Engineer: The target is the LPS-assembly lipoprotein LptE from Gammaproteobacteria: MIPTVRAAVFLGMLATAGCGFQLRTWDLATTFQTVHLEAERGVNLHRDLGEALRSAGVRVVSGDADVVVALSDQRSDRRSASVTSDARTAEYELSLQVTVAVSDAEGTLLTESVLRSERVARLDRNSLVGSSEEGTLLVEEMRSDLVGRMLRTLDVLSRQAAGDGAATTTTNSGTEETSGAD

The starting nanobody, numbered sequentially like the target: QVQLVESGGGLVQAGGSLRLSCAASGSIFSIIIMGWYRQAPGKERELVAAIVSSGSTNYADSVKGRFTISRDNAKNTVYLQMNSLKPEDTAVYYCNFLVLYGRGITFLFEDYWGKGTPVTVSS

In silico complex, binder last:
Amino acid sequence: MIPTVRAAVFLGMLATAGCGFQLRTWDLATTFQTVHLEAERGVNLHRDLGEALRSAGVRVVSGDADVVVALSDQRSDRRSASVTSDARTAEYELSLQVTVAVSDAEGTLLTESVLRSERVARLDRNSLVGSSEEGTLLVEEMRSDLVGRMLRTLDVLSRQAAGDGAATTTTNSGTEETSGAD
Amino acid sequence: QVQLVESGGGLVQAGGSLRLSCAASGSIFSIIIMGWYRQAPGKERELVAAIVSSGSTNYADSVKGRFTISRDNAKNTVYLQMNSLKPEDTAVYYCNFLVLYGRGITFLFEDYWGKGTPVTVSS
Repeated sequence: MIPTVRAAVFLGMLATAGCGFQLRTWDLATTFQTVHLEAERGVNLHRDLGEALRSAGVRVVSGDADVVVALSDQRSDRRSASVTSDARTAEYELSLQVTVAVSDAEGTLLTESVLRSERVARLDRNSLVGSSEEGTLLVEEMRSDLVGRMLRTLDVLSRQAAGDGAATTTTNSGTEETSGAD
Repeated sequence: QVQLVESGGGLVQAGGSLRLSCAASGSIFSIIIMGWYRQAPGKERELVAAIVSSGSTNYADSVKGRFTISRDNAKNTVYLQMNSLKPEDTAVYYCNFLVLYGRGITFLFEDYWGKGTPVTVSS
């Protein structure tokens, strides 16, 4: 926001600065400004989540926080489903799963869910390096998928928290509230 | 590294049976394909049977109905039950594991081969 508060009323002409990232950052950062991450032994997705939270303008802290996100029971599985008659190509399945629990500052559980991401890929024995590189990219995509779903969960919870506490709409949004049926 | 050890080969009369086994040792993350190949003198190595982690199998036409491949995941072992053996089954039999290494984002496929176990089927 530019420093002149009065100029903010005329944001329509400067709207080119707005990207979807800022809108999500606004919602999370106003209600959930701080997050504490907990991870069970064997979990590593909390690191990816931490990076994504920081990019969204949320502070990841080691103590008291607006919300606590606990990750547990992270599982990955790699299974072959089929093979061709000459055993040169195969289809294989990748899965990544984690349990996500979100609690408020008082320790009240807000939600708990199991998130799962899956991919099907083809293995080519004539190109094991290429198949290995494809597998790496798929795992990266699966991790990003789960983190994105965690962020969406936090966004929904932050809007519910804001809805419970909101008495008025901010003057910056200004249209329907000033319709003034108040 | 993974090492594969075959056993169960030998000399057998036509119509007889043999059971081959192949066990893997070392640090293994996942075995994607287990297979048996054979190579007769003067011939190219050919696939005999393969099994994947779902339990799906493929067999060479020449052994279908006579040979059965199976796997024991707890022991990282593959088996080949060879029944109704014929002299044309005489070959060196090799096991093959396609292994996937890695955790998190690390992902690497590697092939491993056994040293081979000779099978001779006499008339």

Analyst: All structures and outcomes here are computed predictions, not measurements.

Engineer: Does the binder variant with p.Ser30Ile, p.Leu100Phe, p.Gly102Leu and p.Leu108Val enhance binding?

Analyst: No, it reduces predicted binding. Ile30 in CDR1 leans on the target's Arg78, and Phe100 in CDR3 meets it as leucine did. Leu102 finds no lasting partner, and Val108 stays peripheral. Binder Phe107 gains hydrogen bonds, but CDR2 loses some to the backbone of target Ser80 and Val83, which may matter more. The start remains the working design.

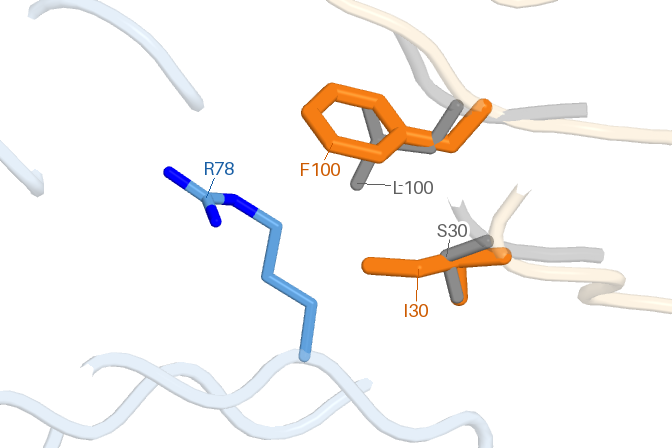
Binder p.Leu100Phe and p.Ser30Ile beside target Arg78, with old side chains gray, new ones orange and target residues blue. Throughout, dashed lines are the polar contacts of just the one model drawn; the discussion ignores those that don't recur across predictions.

Engineer: What do p.Ser54Gly and p.Ser56Pro in CDR2 do to affinity?

Analyst: They reduce it, by prediction. Gly54 keeps the backbone hydrogen bond with target Ser80 but loses serine's hold on Ala81. Pro56, like the serine before it, only grazes Ala81. Removing a side chain and stiffening the loop may loosen the fit along this strand.

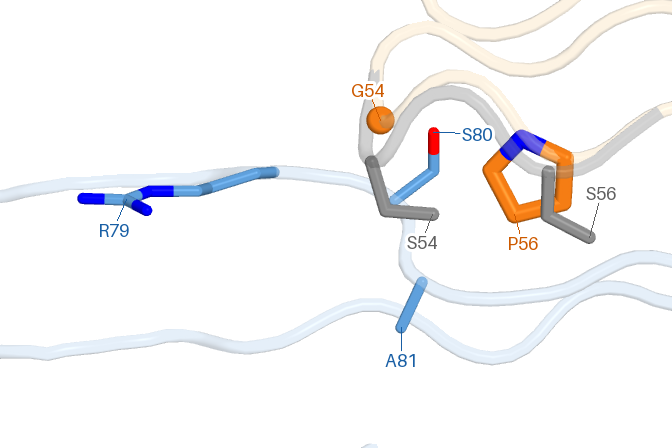
Binder p.Ser54Gly and p.Ser56Pro near target Arg79, Ser80 and Ala81.

Engineer: Say we put in p.Ile32Thr and p.Asn96Trp. Gain, loss, or no real change?

Analyst: A predicted loss. Thr32 in CDR1 preserves the backbone hydrogen bond to target Ser80. In CDR3, Trp96 rests against target Arg125 where asparagine made a hydrogen bond, and binder Leu98 loses touch with that arginine. A polar partner may suit Arg125 better than a bulky ring.

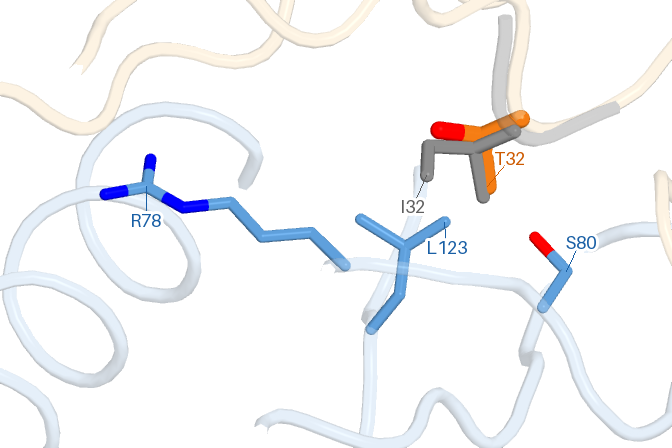
Binder p.Ile32Thr with target Arg78, Ser80 and Leu123.

Engineer: Give a verdict on p.Val52Arg with p.Gly102Lys: tighter, looser, or the same?

Analyst: Far looser in the prediction, with no reliable placement of the binder. Its Val52 sat against target Ser80, Ser82 and Val83, and Gly102 lay near Arg78. Arginine may be too long for the first spot, and lysine brings like charge toward Arg78, but either cause is conjecture.

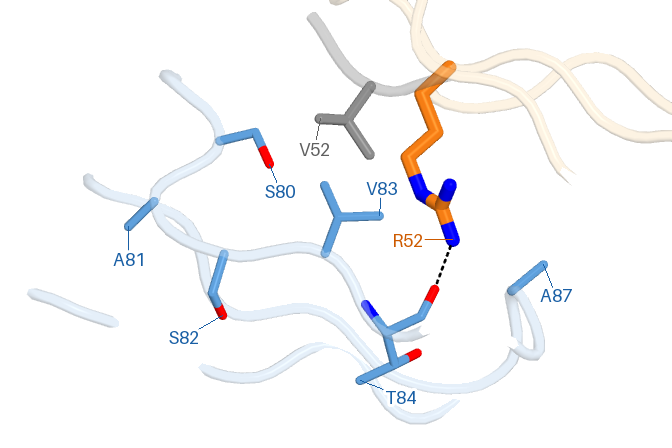
Binder p.Val52Arg by target Ser80, Ser82 and Val83.

Engineer: Is the variant with p.Ser30Tyr, p.Asn58Lys, p.Gly102Arg and p.Leu108Thr an improvement or a regression?

Analyst: A predicted regression. Tyr30 and Arg102 add hydrogen bonds to target Arg79 and Ser76 respectively, while Thr108 stays marginal. But Lys58 in CDR2 merely lies against target Val83 and Thr84, whose backbone asparagine had hydrogen-bonded, and binder Ser53 loses a bond to Ser80. The additions apparently cannot offset a weaker grip on the strand.

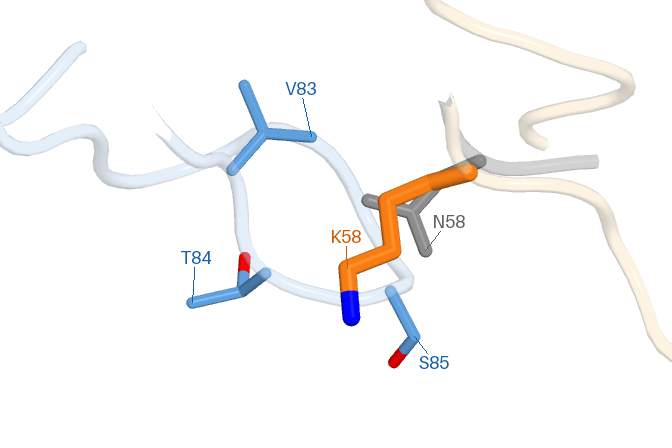
Binder p.Asn58Lys beside target Val83, Thr84 and Ser85.

Engineer: After p.Val52Tyr and p.Leu100Asp, how well does it bind?

Analyst: Probably much less well, as the modelled complex becomes uncertain. Tyrosine may crowd valine's place by target Ser80 and Val83. Aspartate could in principle pair with target Arg78, but it removes the nonpolar surface that Leu100 laid against it.

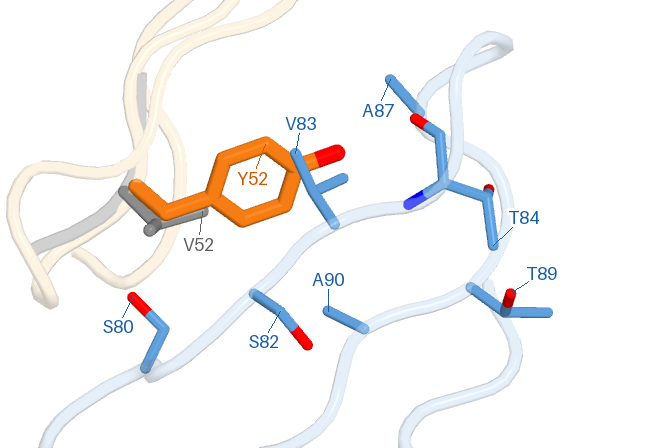
Binder p.Val52Tyr, overlaid on the earlier pose, near target Ser80, Ser82 and Val83.

Engineer: Do p.Leu98Glu and p.Gly104Phe in CDR3 enhance binding?

Analyst: No, predicted binding falls sharply, and no dependable arrangement emerges. Leu98 touched target Leu123, Arg125 and Leu128, so glutamate would put a charge beside leucines. Gly104 skimmed target Val139 and Arg143 on a helix, where a ring may not fit.

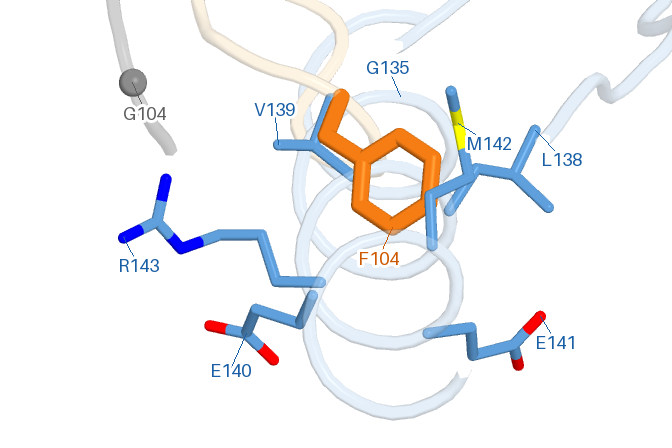
Binder p.Gly104Phe, overlaid on the earlier pose, near target Val139, Met142 and Arg143.

Engineer: What do p.Asn58Ser, p.Leu100Ser, p.Phe107Thr and p.Phe109Lys do to affinity?

Analyst: They greatly reduce predicted affinity, leaving the binder's position unresolved. Its CDR3 phenylalanines lay between strand and helix, Phe107 against target Tyr92, Leu94 and Val139, and Phe109 against Tyr92, Leu123 and Leu128. Polar replacements probably suit that oily surface poorly, though the serines also put the contacts with target Val83 and Arg78 at risk.

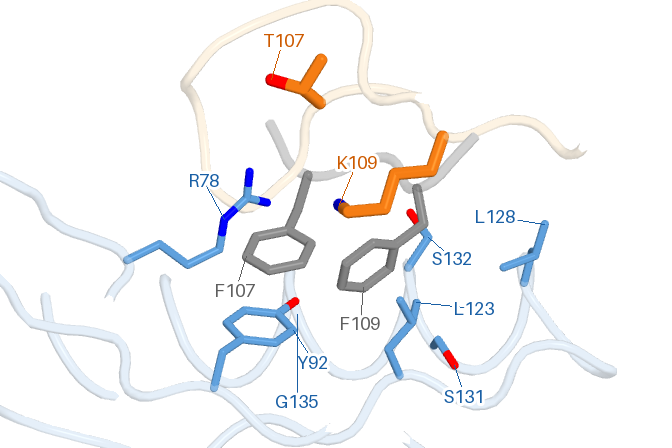
Binder p.Phe107Thr and p.Phe109Lys by target Tyr92, Leu123 and Leu128.

Engineer: Suppose we make p.Ser56Pro and p.Phe107Ala. Gain, loss, or no real change?

Analyst: A large predicted loss, without a credible docking. Ser56 hardly met the target, whereas alanine would vacate most of Phe107's space by target Leu94 and Val139. Proline also appeared in an earlier, milder loss, so I suspect the missing hydrophobic bulk.

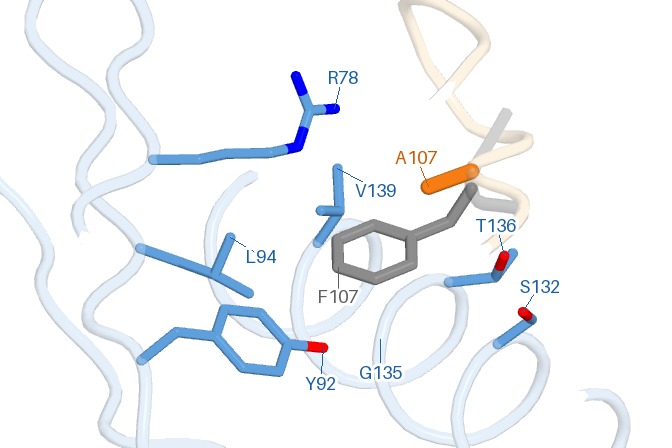
Binder p.Phe107Ala among target Tyr92, Leu94, Gly135 and Val139.

Engineer: Your verdict on p.Ser53Gln, p.Gly104Thr, p.Ile105Tyr and p.Thr106Tyr: tighter, looser, or the same?

Analyst: About the same, as modelled. Gln53 keeps the hydrogen bonds to target Ser80 and reaches Arg79. Tyr105 trades contact with target Val139 and Glu140 for hydrogen bonds to Asp48 and Arg143, Tyr106 meets Thr136, and Thr104 has no stable partner. New contacts need not bring a net gain, and the start remains the working design.

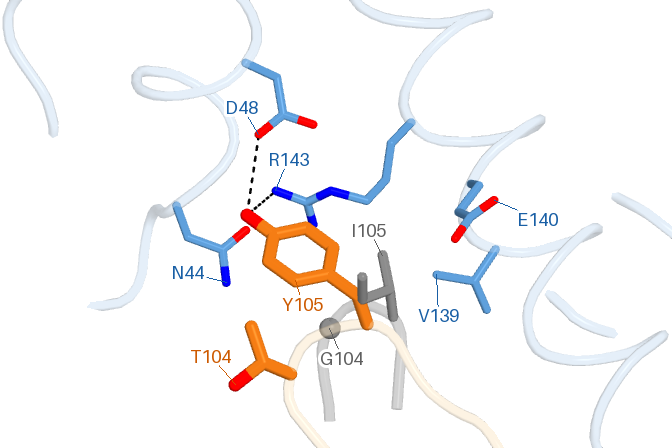
Binder p.Ile105Tyr and p.Gly104Thr near target Asp48, Val139 and Arg143.

Engineer: Are p.Ile32Leu, p.Val52Thr, p.Arg103Phe and p.Leu108Thr together an improvement or a regression?

Analyst: A predicted improvement. Leu32 keeps its backbone bond to target Ser80 and now nestles along Arg78 to Ser80. Thr52, shaped like valine, adds target Ala81. In CDR3, Arg103 only brushed target Arg78, a like charge, whereas Phe103 lies against it and Ser76, Leu94, Leu96 and Val139. Thr108 remains peripheral. Covering that hydrophobic patch plausibly helps, though no substitution is isolated. All four enter the working design.

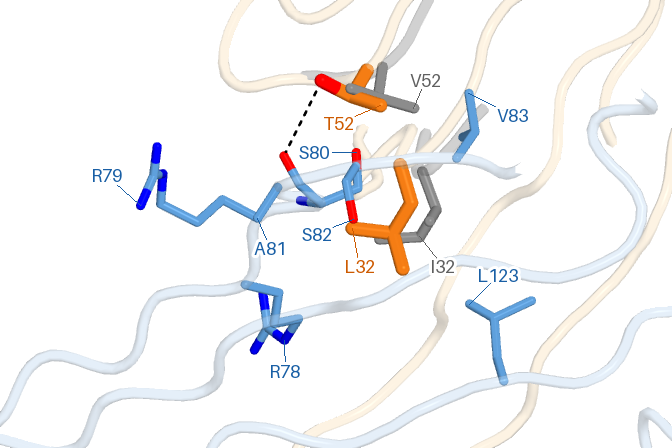
Binder p.Val52Thr and p.Ile32Leu along target Arg78 to Val83.

Engineer: After p.Leu98Ala and p.Leu100Ile, how well does this new working design bind?

Analyst: Probably far less well, by prediction. Ile100 still meets target Arg78 and adds Tyr92, but Ala98 scarcely reaches Leu123 or Arg125 and loses Leu128. Binder Asn58 also drops its bond to target Thr84. The shortened side chain at 98 likely leaves a gap.

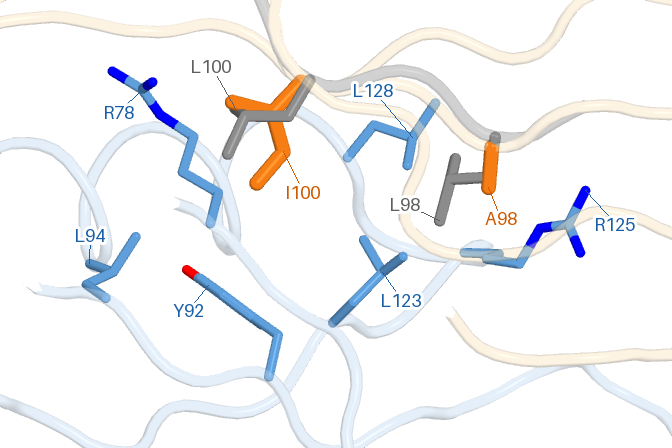
Binder p.Leu98Ala and p.Leu100Ile with target Arg78, Tyr92, Leu123, Arg125 and Leu128.

Engineer: Do p.Leu32Tyr and p.Ile33Leu in CDR1 enhance binding?

Analyst: No, predicted binding is much poorer, and the binder cannot be placed with confidence. Leu32 fitted along target Arg78 to Ser80, where tyrosine may be too large. Ile33 had only glancing contacts, including target Val83, so they say little about leucine's part.

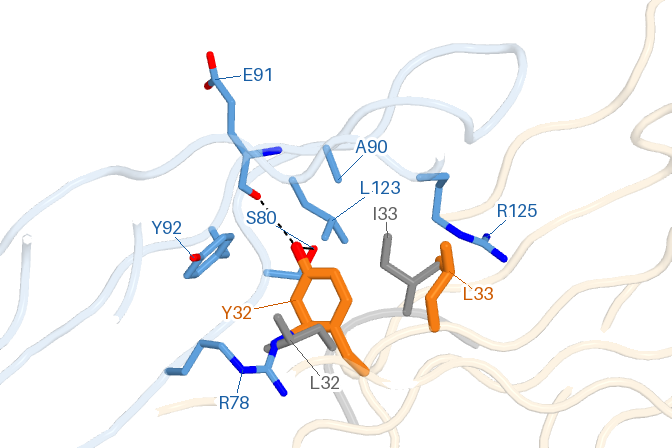
Binder p.Leu32Tyr and p.Ile33Leu near target Arg78, Ser80, Ala90 and Tyr92.

Engineer: What do p.Thr52Ser, p.Ser53Asn, p.Phe103Trp and p.Phe109Tyr do to affinity?

Analyst: They lower predicted affinity greatly. Trp103 covers much the same patch as phenylalanine, and Tyr109 adds a hydrogen bond to target Tyr92. But Ser52 and Asn53 hardly reach the strand, and the bonds from binder positions 32, 53 and 54 to target Ser80 disappear. That lost pairing is a likely cause.

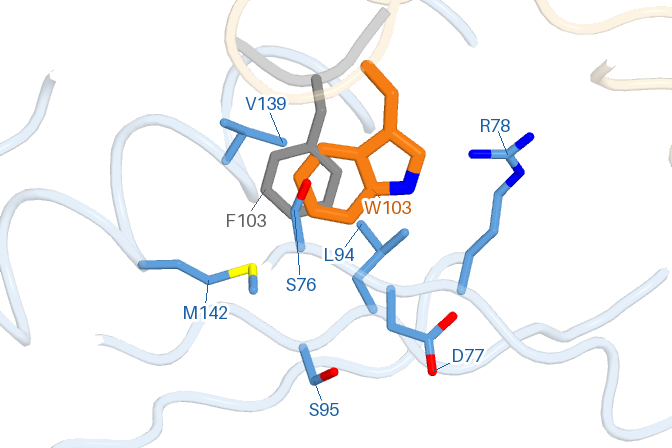
Binder p.Phe103Trp by target Ser76, Arg78, Leu94 and Val139.

Engineer: Say we introduce p.Ile33Asn and p.Phe109Tyr. Gain, loss, or no real change?

Analyst: A large predicted loss. Asn33 gains a hydrogen bond to target Tyr92, but Tyr109 loses phenylalanine's contact with Tyr92 and Leu128, and binder Ser30, Leu32 and Thr52 each give up some strand contact. Extra polarity may disturb this hydrophobic region. Both Tyr109 variants fare badly, though neither tests it alone.

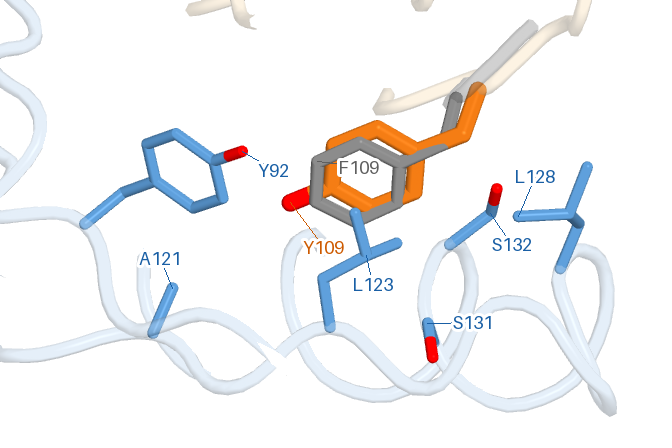
Binder p.Phe109Tyr among target Tyr92, Leu123, Leu128 and Ser132.

Engineer: And a verdict on p.Ser54Met with p.Phe107Ile: tighter, looser, or the same?

Analyst: Tighter, the prediction says. Met54 keeps the backbone pairing with target Ser80 and trades serine's other hydrogen bonds for close contact along Arg79 to Ala81. Ile107 gives up target Tyr92 and Ser132, retains Leu94, Gly135 and Val139, and bonds to Thr136 through its backbone. Binder Gly104 gains a bond to target Arg143, and Thr106 meets Thr136. A smaller but still hydrophobic residue may let CDR3 settle against the helix. Both substitutions join the working design, with credit unresolved.

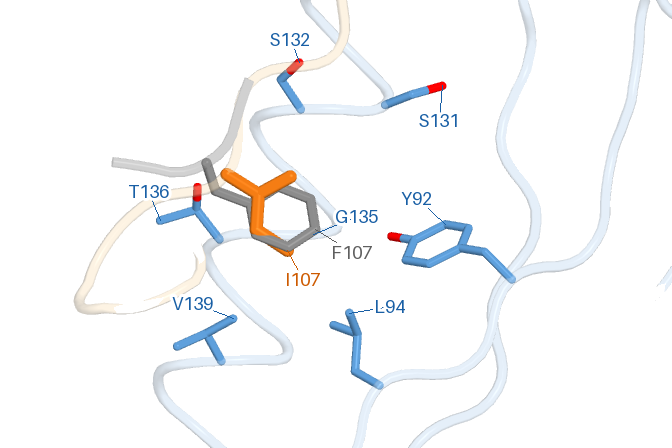
Binder p.Phe107Ile beside target Leu94, Gly135, Thr136 and Val139.

Engineer: Is reverting with p.Phe103Arg and p.Ile107Phe an improvement or a regression?

Analyst: A predicted regression. Phe107 regains target Tyr92, but Arg103 abandons the patch around Leu94, Val139 and Met142 and only skims Arg78. The contacts of binder Gly104 and Thr106 with the helix go too. This supports Phe103 and Ile107 as a pair, so both stay.

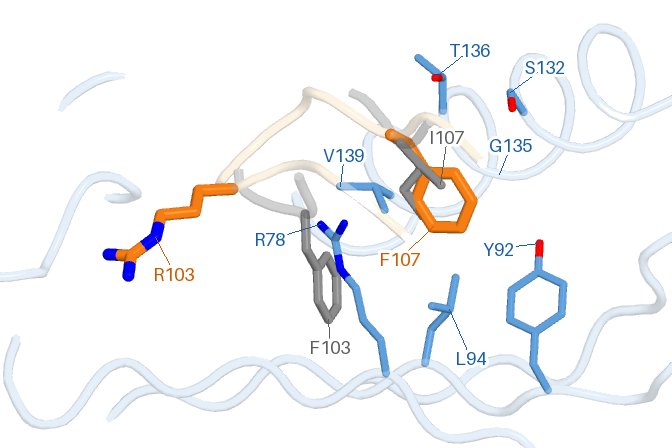
Binder p.Ile107Phe and p.Phe103Arg near target Arg78, Tyr92, Leu94 and Val139.

Engineer: Which design comes out best, and what does this target want?

Analyst: The best carries p.Ile32Leu, p.Val52Thr, p.Ser54Met, p.Arg103Phe, p.Phe107Ile and p.Leu108Thr. It is predicted to bind far better than the start, with moderate confidence in its interface.

Its sequence is: QVQLVESGGGLVQAGGSLRLSCAASGSIFSILIMGWYRQAPGKERELVAAITSMGSTNYADSVKGRFTISRDNAKNTVYLQMNSLKPEDTAVYYCNFLVLYGFGITITFEDYWGKGTPVTVSS

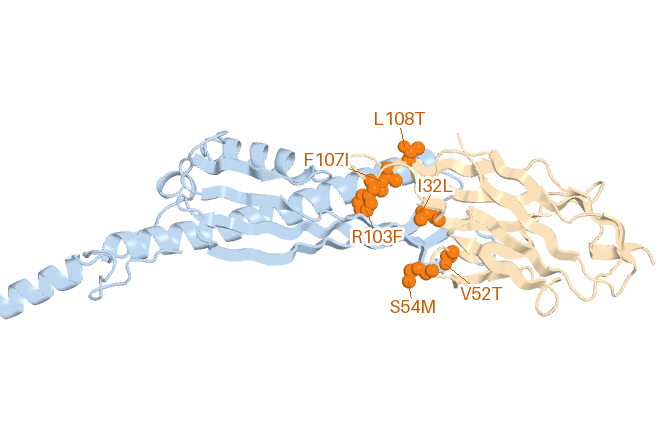
The final complex, target pale blue and binder pale orange, with side chains that differ from the start as orange spheres.

Analyst: Every step combines substitutions, so single-position preferences are inferences. Along target Arg78 to Thr84, the predictions favor preserving hydrogen bonds, especially to Ser80 from binder positions 32, 53 and 54, and to the Val83 and Thr84 backbone from Asn58. Leucine at 32, a compact branched residue at 52 and methionine at 54 suit this stretch.

Between the target's strands and helix, they favor a hydrophobic CDR3: Phe103 and Ile107 over target Leu94 and Val139, Leu98 and Phe109 against Leu123 and Leu128, and Leu100 along Arg78. Binder Asn96 and Asp111 give target Arg125 a hydrogen bond and a salt bridge.

They disfavor bulky residues at binder position 52, small or charged ones at 98, small or polar ones at 107, and added polarity at 109. Above all, they disfavor gaining scattered contacts at the cost of the strand hydrogen bonds or the hydrophobic fit.